User: A lysine on a strand offers both its side chain and its backbone to a binder at this site on TadA, the tRNA(Arg) A34 adenosine deaminase from Granulicella.

The target is: MTTIPTDETYLASVIRFTMKSMTTKTPVPFGALIVETATGKPLIKALNAVAAENDPSSHAELRTVRKACKKLAKKGKGRSLKGYTMYSTCEPCAMCMANILWSGLDRVVYGATIDDANRHCNQIKIPAREVSTRSDMPCIVDGPLLRDEAYALFTHPNMLKVFEQWKSGPRTLKKAAKKGKA

The starting 74-residue minibinder is: SKSIQELFVDVFIQSDDDGDNDLVNEIADLIIAIDNGEDRAENYRKAKALLRKIKDPAIRDFLDELLDFEAADQ

Backbone model:
């Protein structure tokens, strides 16, 4: 008899996936996983790729939805994510939550909150649940879950270095430091 | 211990290759079918053939062990 893993299992898995980025050239605290709700079968995962793609819309949630819809369309199943659940390391921003709603996704479960992320980087401070409740498209928004584990993505030493670089502009700082003796 | 589905989530998360991820899901379906007693010999052969296409040897070896464990009728 097969059993479908818990929400905690999937969310812990996407946190581990995202934690792997911390030893790469592009540490990010944002990762997402889409799973078929009825079977528990994972469909697609992705990280934030704003820097890698030079695209401010390339959030983990949006990339994961885009990739999922493309995969299902190639299998002749249309582009709807009805029957799917997303697990996201962080509460979706308003852009990503709107994208999730348009996709038909049944449910999103998140780890860290927008407030947690806002301690480290700029955020649109609109709760994902508020975006969902103002929509004609139903989507369950559950969270926070495993918040402390997900928040560790934001406080990882390699991630903190990246947040500092985002604020300081490392090329500008290096240039200013070399010339600051004038 | 972990369920078979939890093991497949772990494998899916570990892989960096989209092609391997698709193969993992196909092999998972076959292993579940074998566990359910469905066309055991045919599904075993299909799973073995798909395993040869897995690029990551650690993933391939793990799934090969799991397949043989599930195919053993004890």

How do they meet?

Expert: The structures and all changes in binding here are predictions, not measurements. That lysine is target K45. From the binder's first helix, F12 lies against it and target L33, P42, L43 and I44, while acidic binder residues pair with target R16, K20, K41 and K71.

User: What does mutating the binder with E6R/V9I/F12M do?

Expert: Predicted affinity falls sharply. Binder E6, V9 and F12 rest on target P5, Y10 and the K45 patch, respectively, but the variant has no reliable pose. Losing the aromatic ring may contribute.

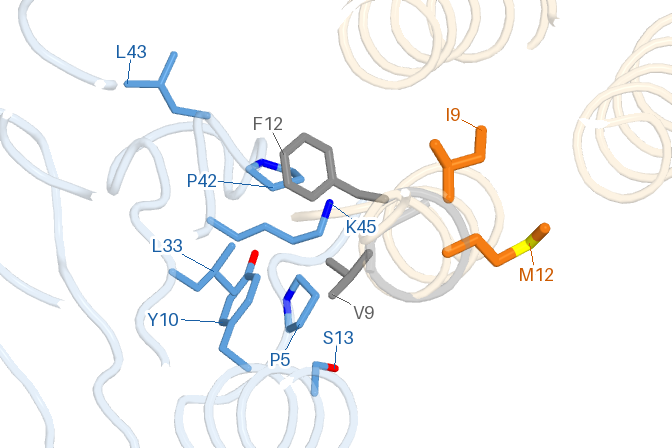
F12M and V9I overlaid on the earlier pose near target Y10 and K45, with old side chains gray, new ones orange and target residues blue. These views use one predicted model apiece and draw its polar contacts as dashes; the text follows the consensus of the predictions, so the two can differ.

User: And V9A/F12W?

Expert: This is expected to be a stronger binder, and it becomes the baseline. A9 still touches target Y10, and W12 keeps phenylalanine's partners, perhaps covering them better with its larger ring. Binder I13 trades target F17 for L33 and a backbone hydrogen bond to K45, while binder D10 gains a hydrogen bond to target S13.

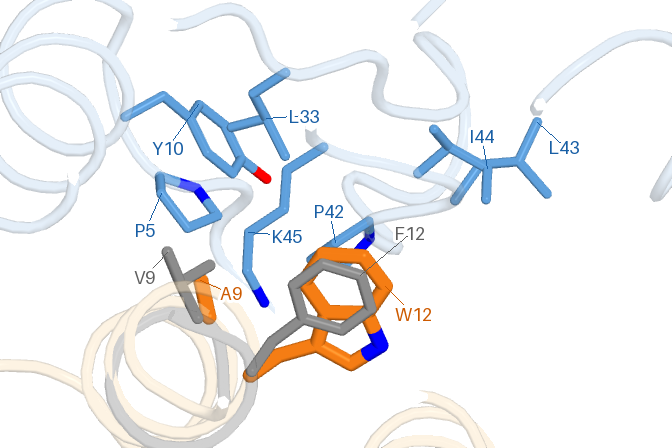
F12W and V9A with target Y10, L33, P42 and K45.

User: What about D10F/Q14A/D35S?

Expert: The modelled interaction gets much weaker. F10 only grazes target R16, giving up aspartate's salt bridge and its bond to target S13. A14 loses glutamine's side-chain contacts with target S13, F17 and K20. Those polar losses probably outweigh the change at peripheral position 35.

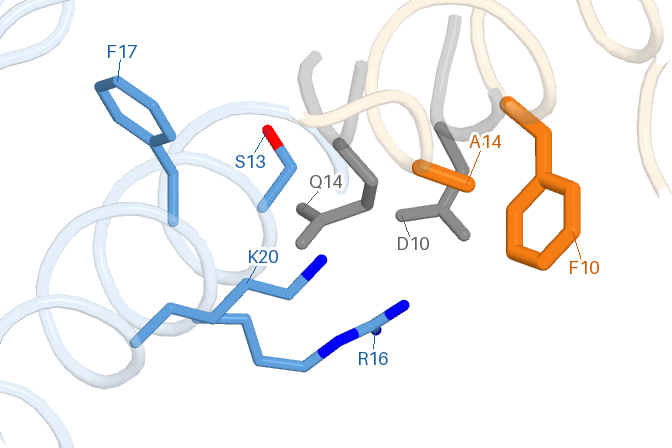
Q14A and D10F with target S13, R16, F17 and K20.

User: How does N21V/N25S fare?

Expert: It is expected to hurt badly, and no dependable pose emerges. In the binder's second helix, N21 merely brushes target K45, but N25 hydrogen-bonds to the backbone of target P42, which serine may be too short to reach.

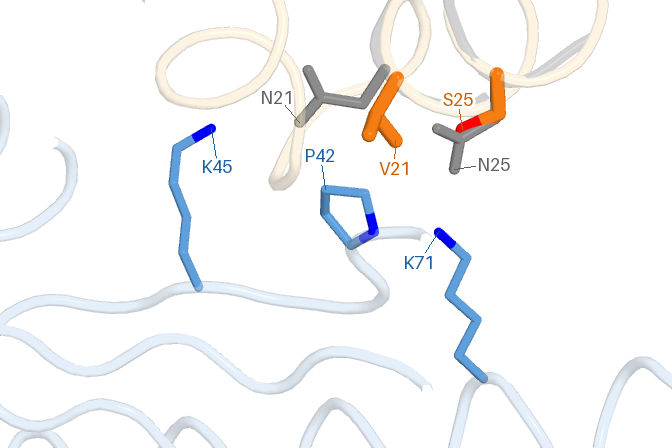
N25S and N21V overlaid on the earlier pose near target P42 and K45.

User: E6M/I32M?

Expert: Predicted affinity falls. M6 stays on target P5 but loses glutamate's packing and hydrogen bond with target T9, and M32 lets go of target T2. Either loss could matter.

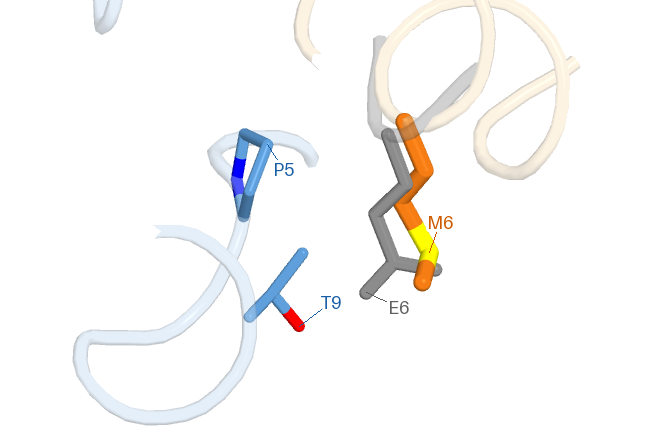
E6M with target P5 and T9.

User: What happens with S3K/A9E?

Expert: A far weaker binder is expected, with its placement uncertain. Binder S3 hardly meets target T3, whereas A9 sits against target Y10, where a longer, charged side chain may fit poorly.

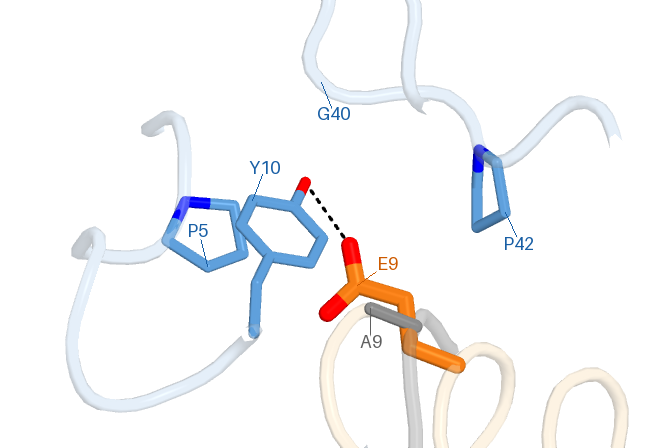
A9E with target P5, Y10 and P42.

User: And Q5E/I13V/K46R?

Expert: The modelled interaction weakens greatly, leaving no trustworthy pose. Binder Q5 lies on target T2 and P5, while binder K46 has no lasting partner. Valine might underfill I13's place against target S13 and L33, though it isn't tested alone.

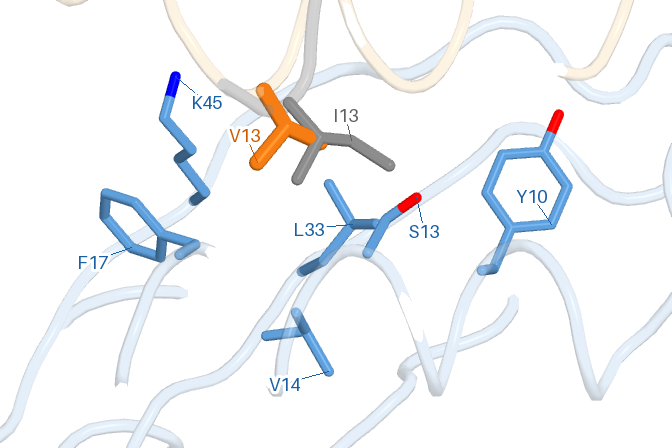
I13V with target S13, F17, L33 and K45.

User: What about D10Y/I13L/D22E?

Expert: Predicted affinity drops steeply. L13 adds target Y10 to isoleucine's contacts, and E22 pairs with target K75 as well as K71. However, Y10 of the binder exchanges aspartate's bonds to target S13 and R16 for contact with target T9, and W12 loses its backbone bond to target K45. The missing R16 salt bridge is a plausible cause.

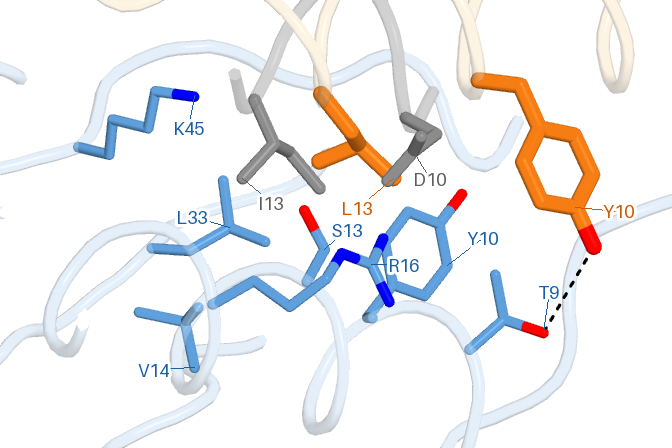
I13L and D10Y with target T9, Y10, S13 and R16.

User: How about Q5E/A9V/Q14E?

Expert: These mutations are expected to help, and the variant becomes the baseline. E14 replaces glutamine's hydrogen bonds and packing with salt bridges to target R16 and K20, a natural match of charges. The restored V9 reaches target P5 and T9 besides Y10, and E5 shifts from target T2 to T3, keeping P5. Binder I13 also packs against target F17 and K45. No single mutation can take the credit.

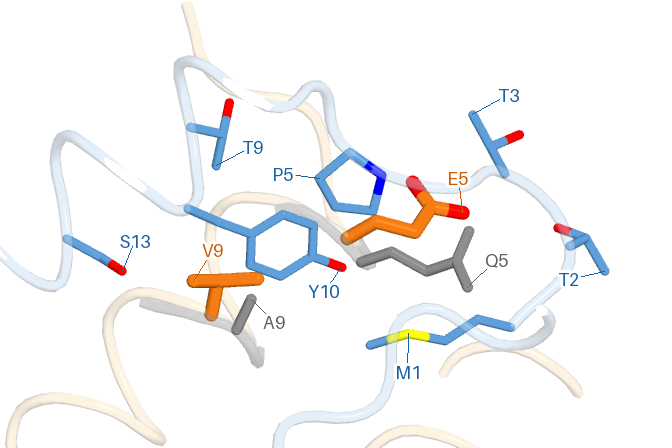
Q5E and A9V with target T3, P5, T9 and Y10.

User: What does D10S/W12E/N21F do?

Expert: It is expected to be a much weaker binder, with no credible pose. The mutations remove the acid facing target R16 and put a charge where tryptophan covers the largely nonpolar patch around target L33 and I44. Both look costly, while N21 has little contact to lose.

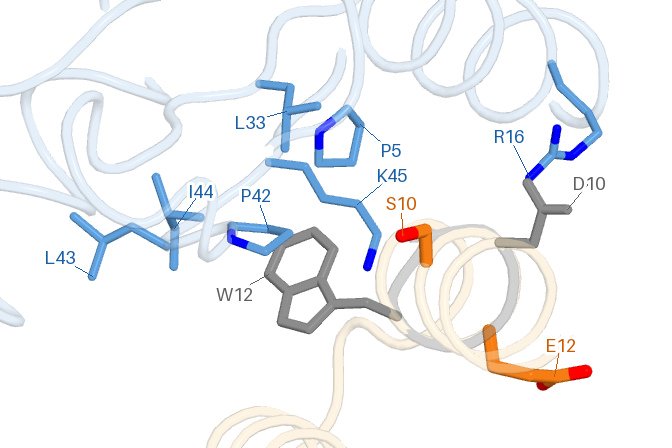
W12E and D10S overlaid on the earlier pose near target R16, L33 and I44.

User: F8Y/D29E/I32K?

Expert: The modelled interaction gets weaker. Position 8 has no steady partner either way, and position 32 still only skims target T2. E29 loses aspartate's salt bridge to target K41, suggesting that reach matters as well as charge.

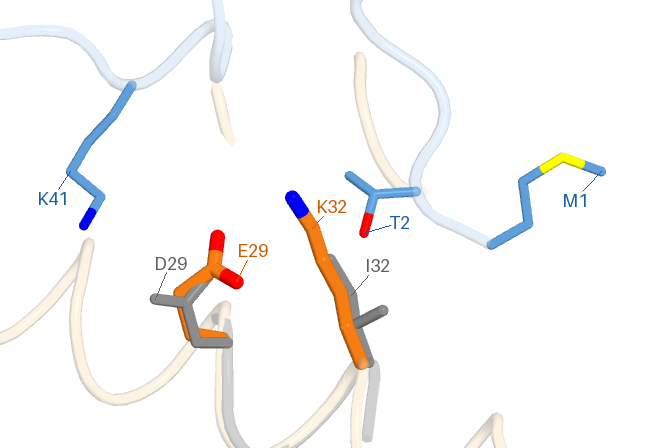
D29E and I32K with target T2 and K41.

User: And E5R/E14Q/N25D?

Expert: Predicted affinity falls a long way, and the binder shifts. R5 keeps target P5 but loses T3. Q14 returns to hydrogen bonding in place of salt bridges to target R16 and K20. D25 loses the bond to target P42's backbone, probably because aspartate lacks asparagine's hydrogen-bond donor.

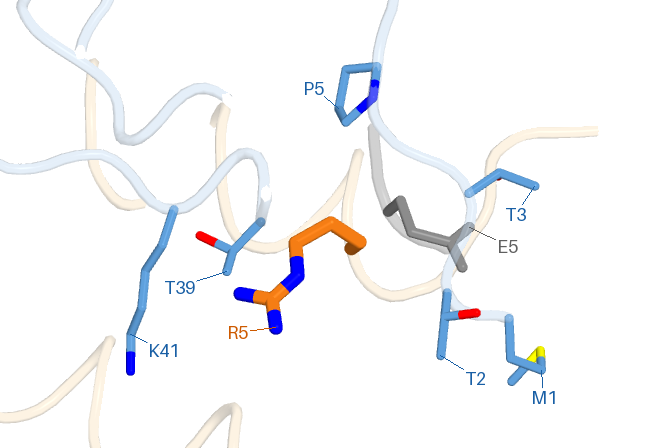
E5R with target T3, P5 and K41.

User: What about W12V/D29Q?

Expert: The pair is expected to hurt greatly, and the binder adopts a different pose. V12 retains none of tryptophan's packing, and Q29 loses the salt bridge to target K41. Valine may be too small to anchor the helix.

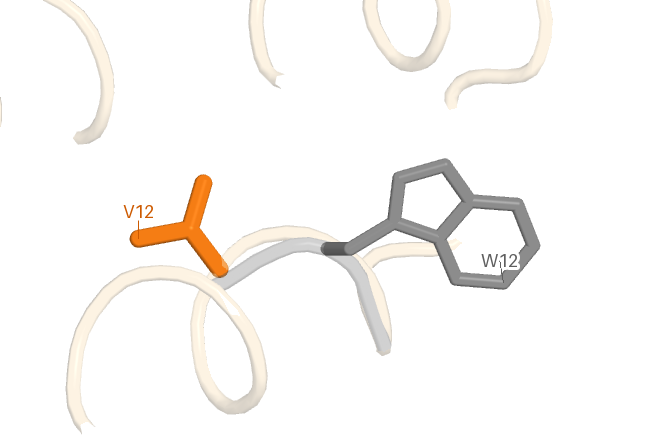
W12V with the old binder overlaid on the new pose and no target residue near enough to draw.

User: How does E5Q/N25A fare?

Expert: The modelled interaction becomes far weaker. Q5 trades target T3 for a bond to target T39's backbone, and A25 cannot hydrogen-bond to target P42. Binder W12 and I13 lose some packing too, which new polar contacts with target K20 and K45 apparently don't offset.

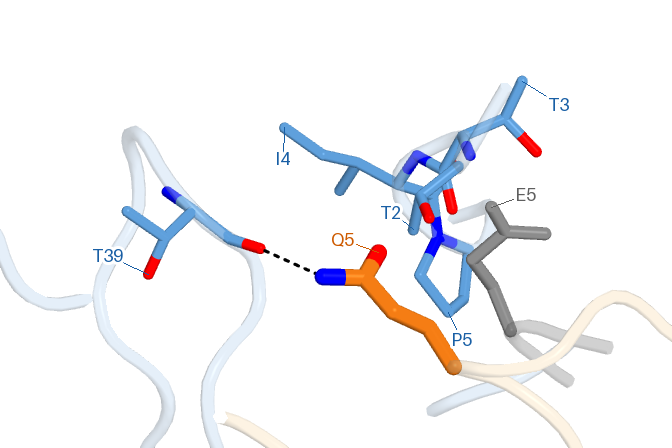
E5Q with target T3, P5 and T39.

User: F8I/I13W/D22L?

Expert: Predicted affinity plunges, and the pose is unresolved. Binder F8 has no steady target contact, but tryptophan may crowd I13's space among target S13, F17, L33 and K45. Leucine also cannot replace D22's salt bridge to target K71.

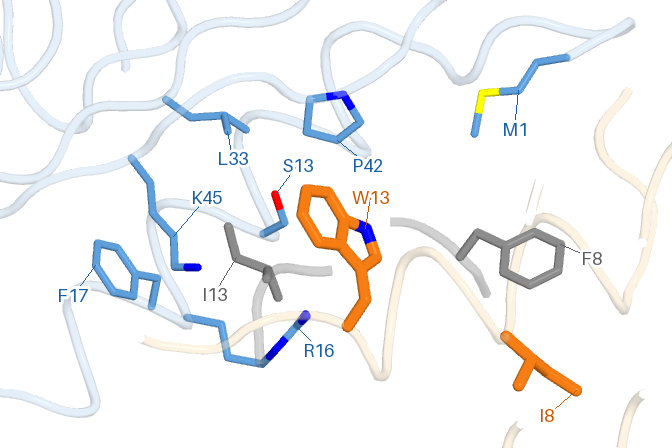
I13W and F8I overlaid on the earlier pose near target S13, F17 and L33.

User: And E5D/V9I/D18L?

Expert: This is expected to be a far weaker binder, without a reliable pose. The mutations shorten the side chain on target T3 and P5, enlarge the one against target Y10, and remove D18's charge opposite target K71. Their effects can't be separated.

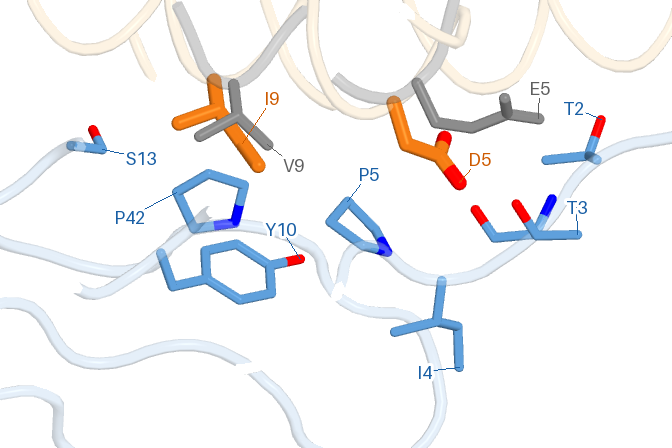
V9I and E5D with target T3, P5 and Y10.

User: What does D18E/D35R/D73A do?

Expert: Predicted affinity rises, making this the baseline. The longer E18 leaves target K71 to pair with K67 and rest on target I44. Binder E5 gains target T2, while I13 loses target L33. Positions 35 and 73 have no steady contacts before or after, so D18E is the likeliest contributor, although it isn't isolated.

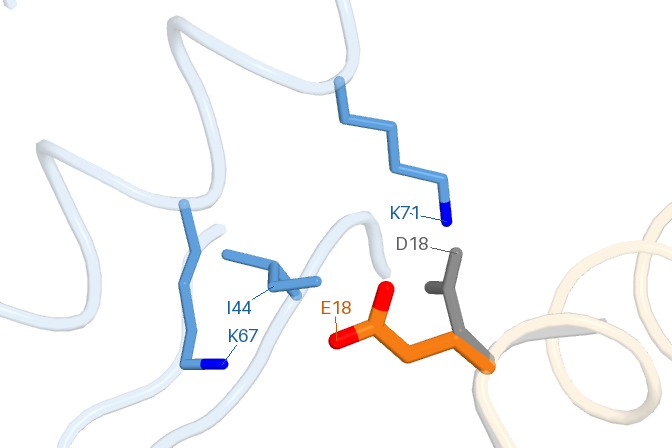
D18E with target I44, K67 and K71.

User: Which design is best overall?

Expert: That last variant, which carries Q5E/F12W/Q14E/D18E/D35R/D73A relative to the start. It is expected to be a much stronger binder than the starting design, and its interface is predicted with confidence.

Its sequence is: SKSIEELFVDVWIESDDEGDNDLVNEIADLIIAIRNGEDRAENYRKAKALLRKIKDPAIRDFLDELLDFEAAAQ

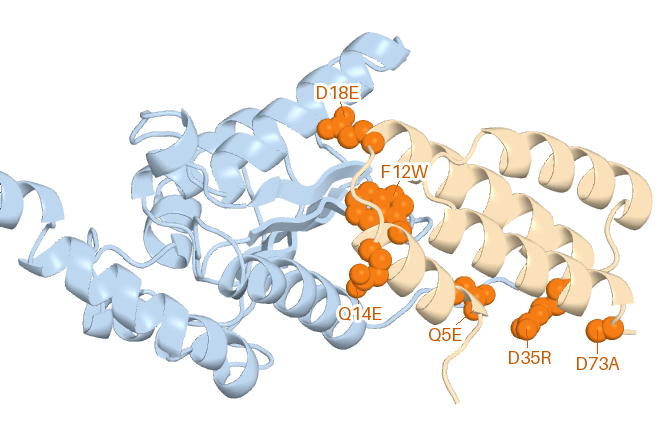
The final complex, with the target pale blue, the binder pale orange and side chains that differ from the start as orange spheres.

User: So what does this target want from a binder?

Expert: The predictions favor a nonpolar center with acidic surroundings, though every variant combines mutations, so individual preferences are inferred. The center is a large aromatic at binder position 12, ideally tryptophan, covering target L33 and P42 through K45. Beside it belong isoleucine at 13, against target S13 and F17, and valine or alanine at 9, against target Y10.

Around these, binder D10, E14, E18, D22 and D29 meet target R16, K20, K67, K71 and K41, respectively. Binder E5 and E6 lie along the target's N-terminal stretch, while binder S15 and N25 hydrogen-bond to the backbone of target K45 and P42.

The predictions argue against shrinking or charging position 12, going beyond valine's size at 9, replacing I13 or N25, and stripping the acids that face the target's lysines and arginine.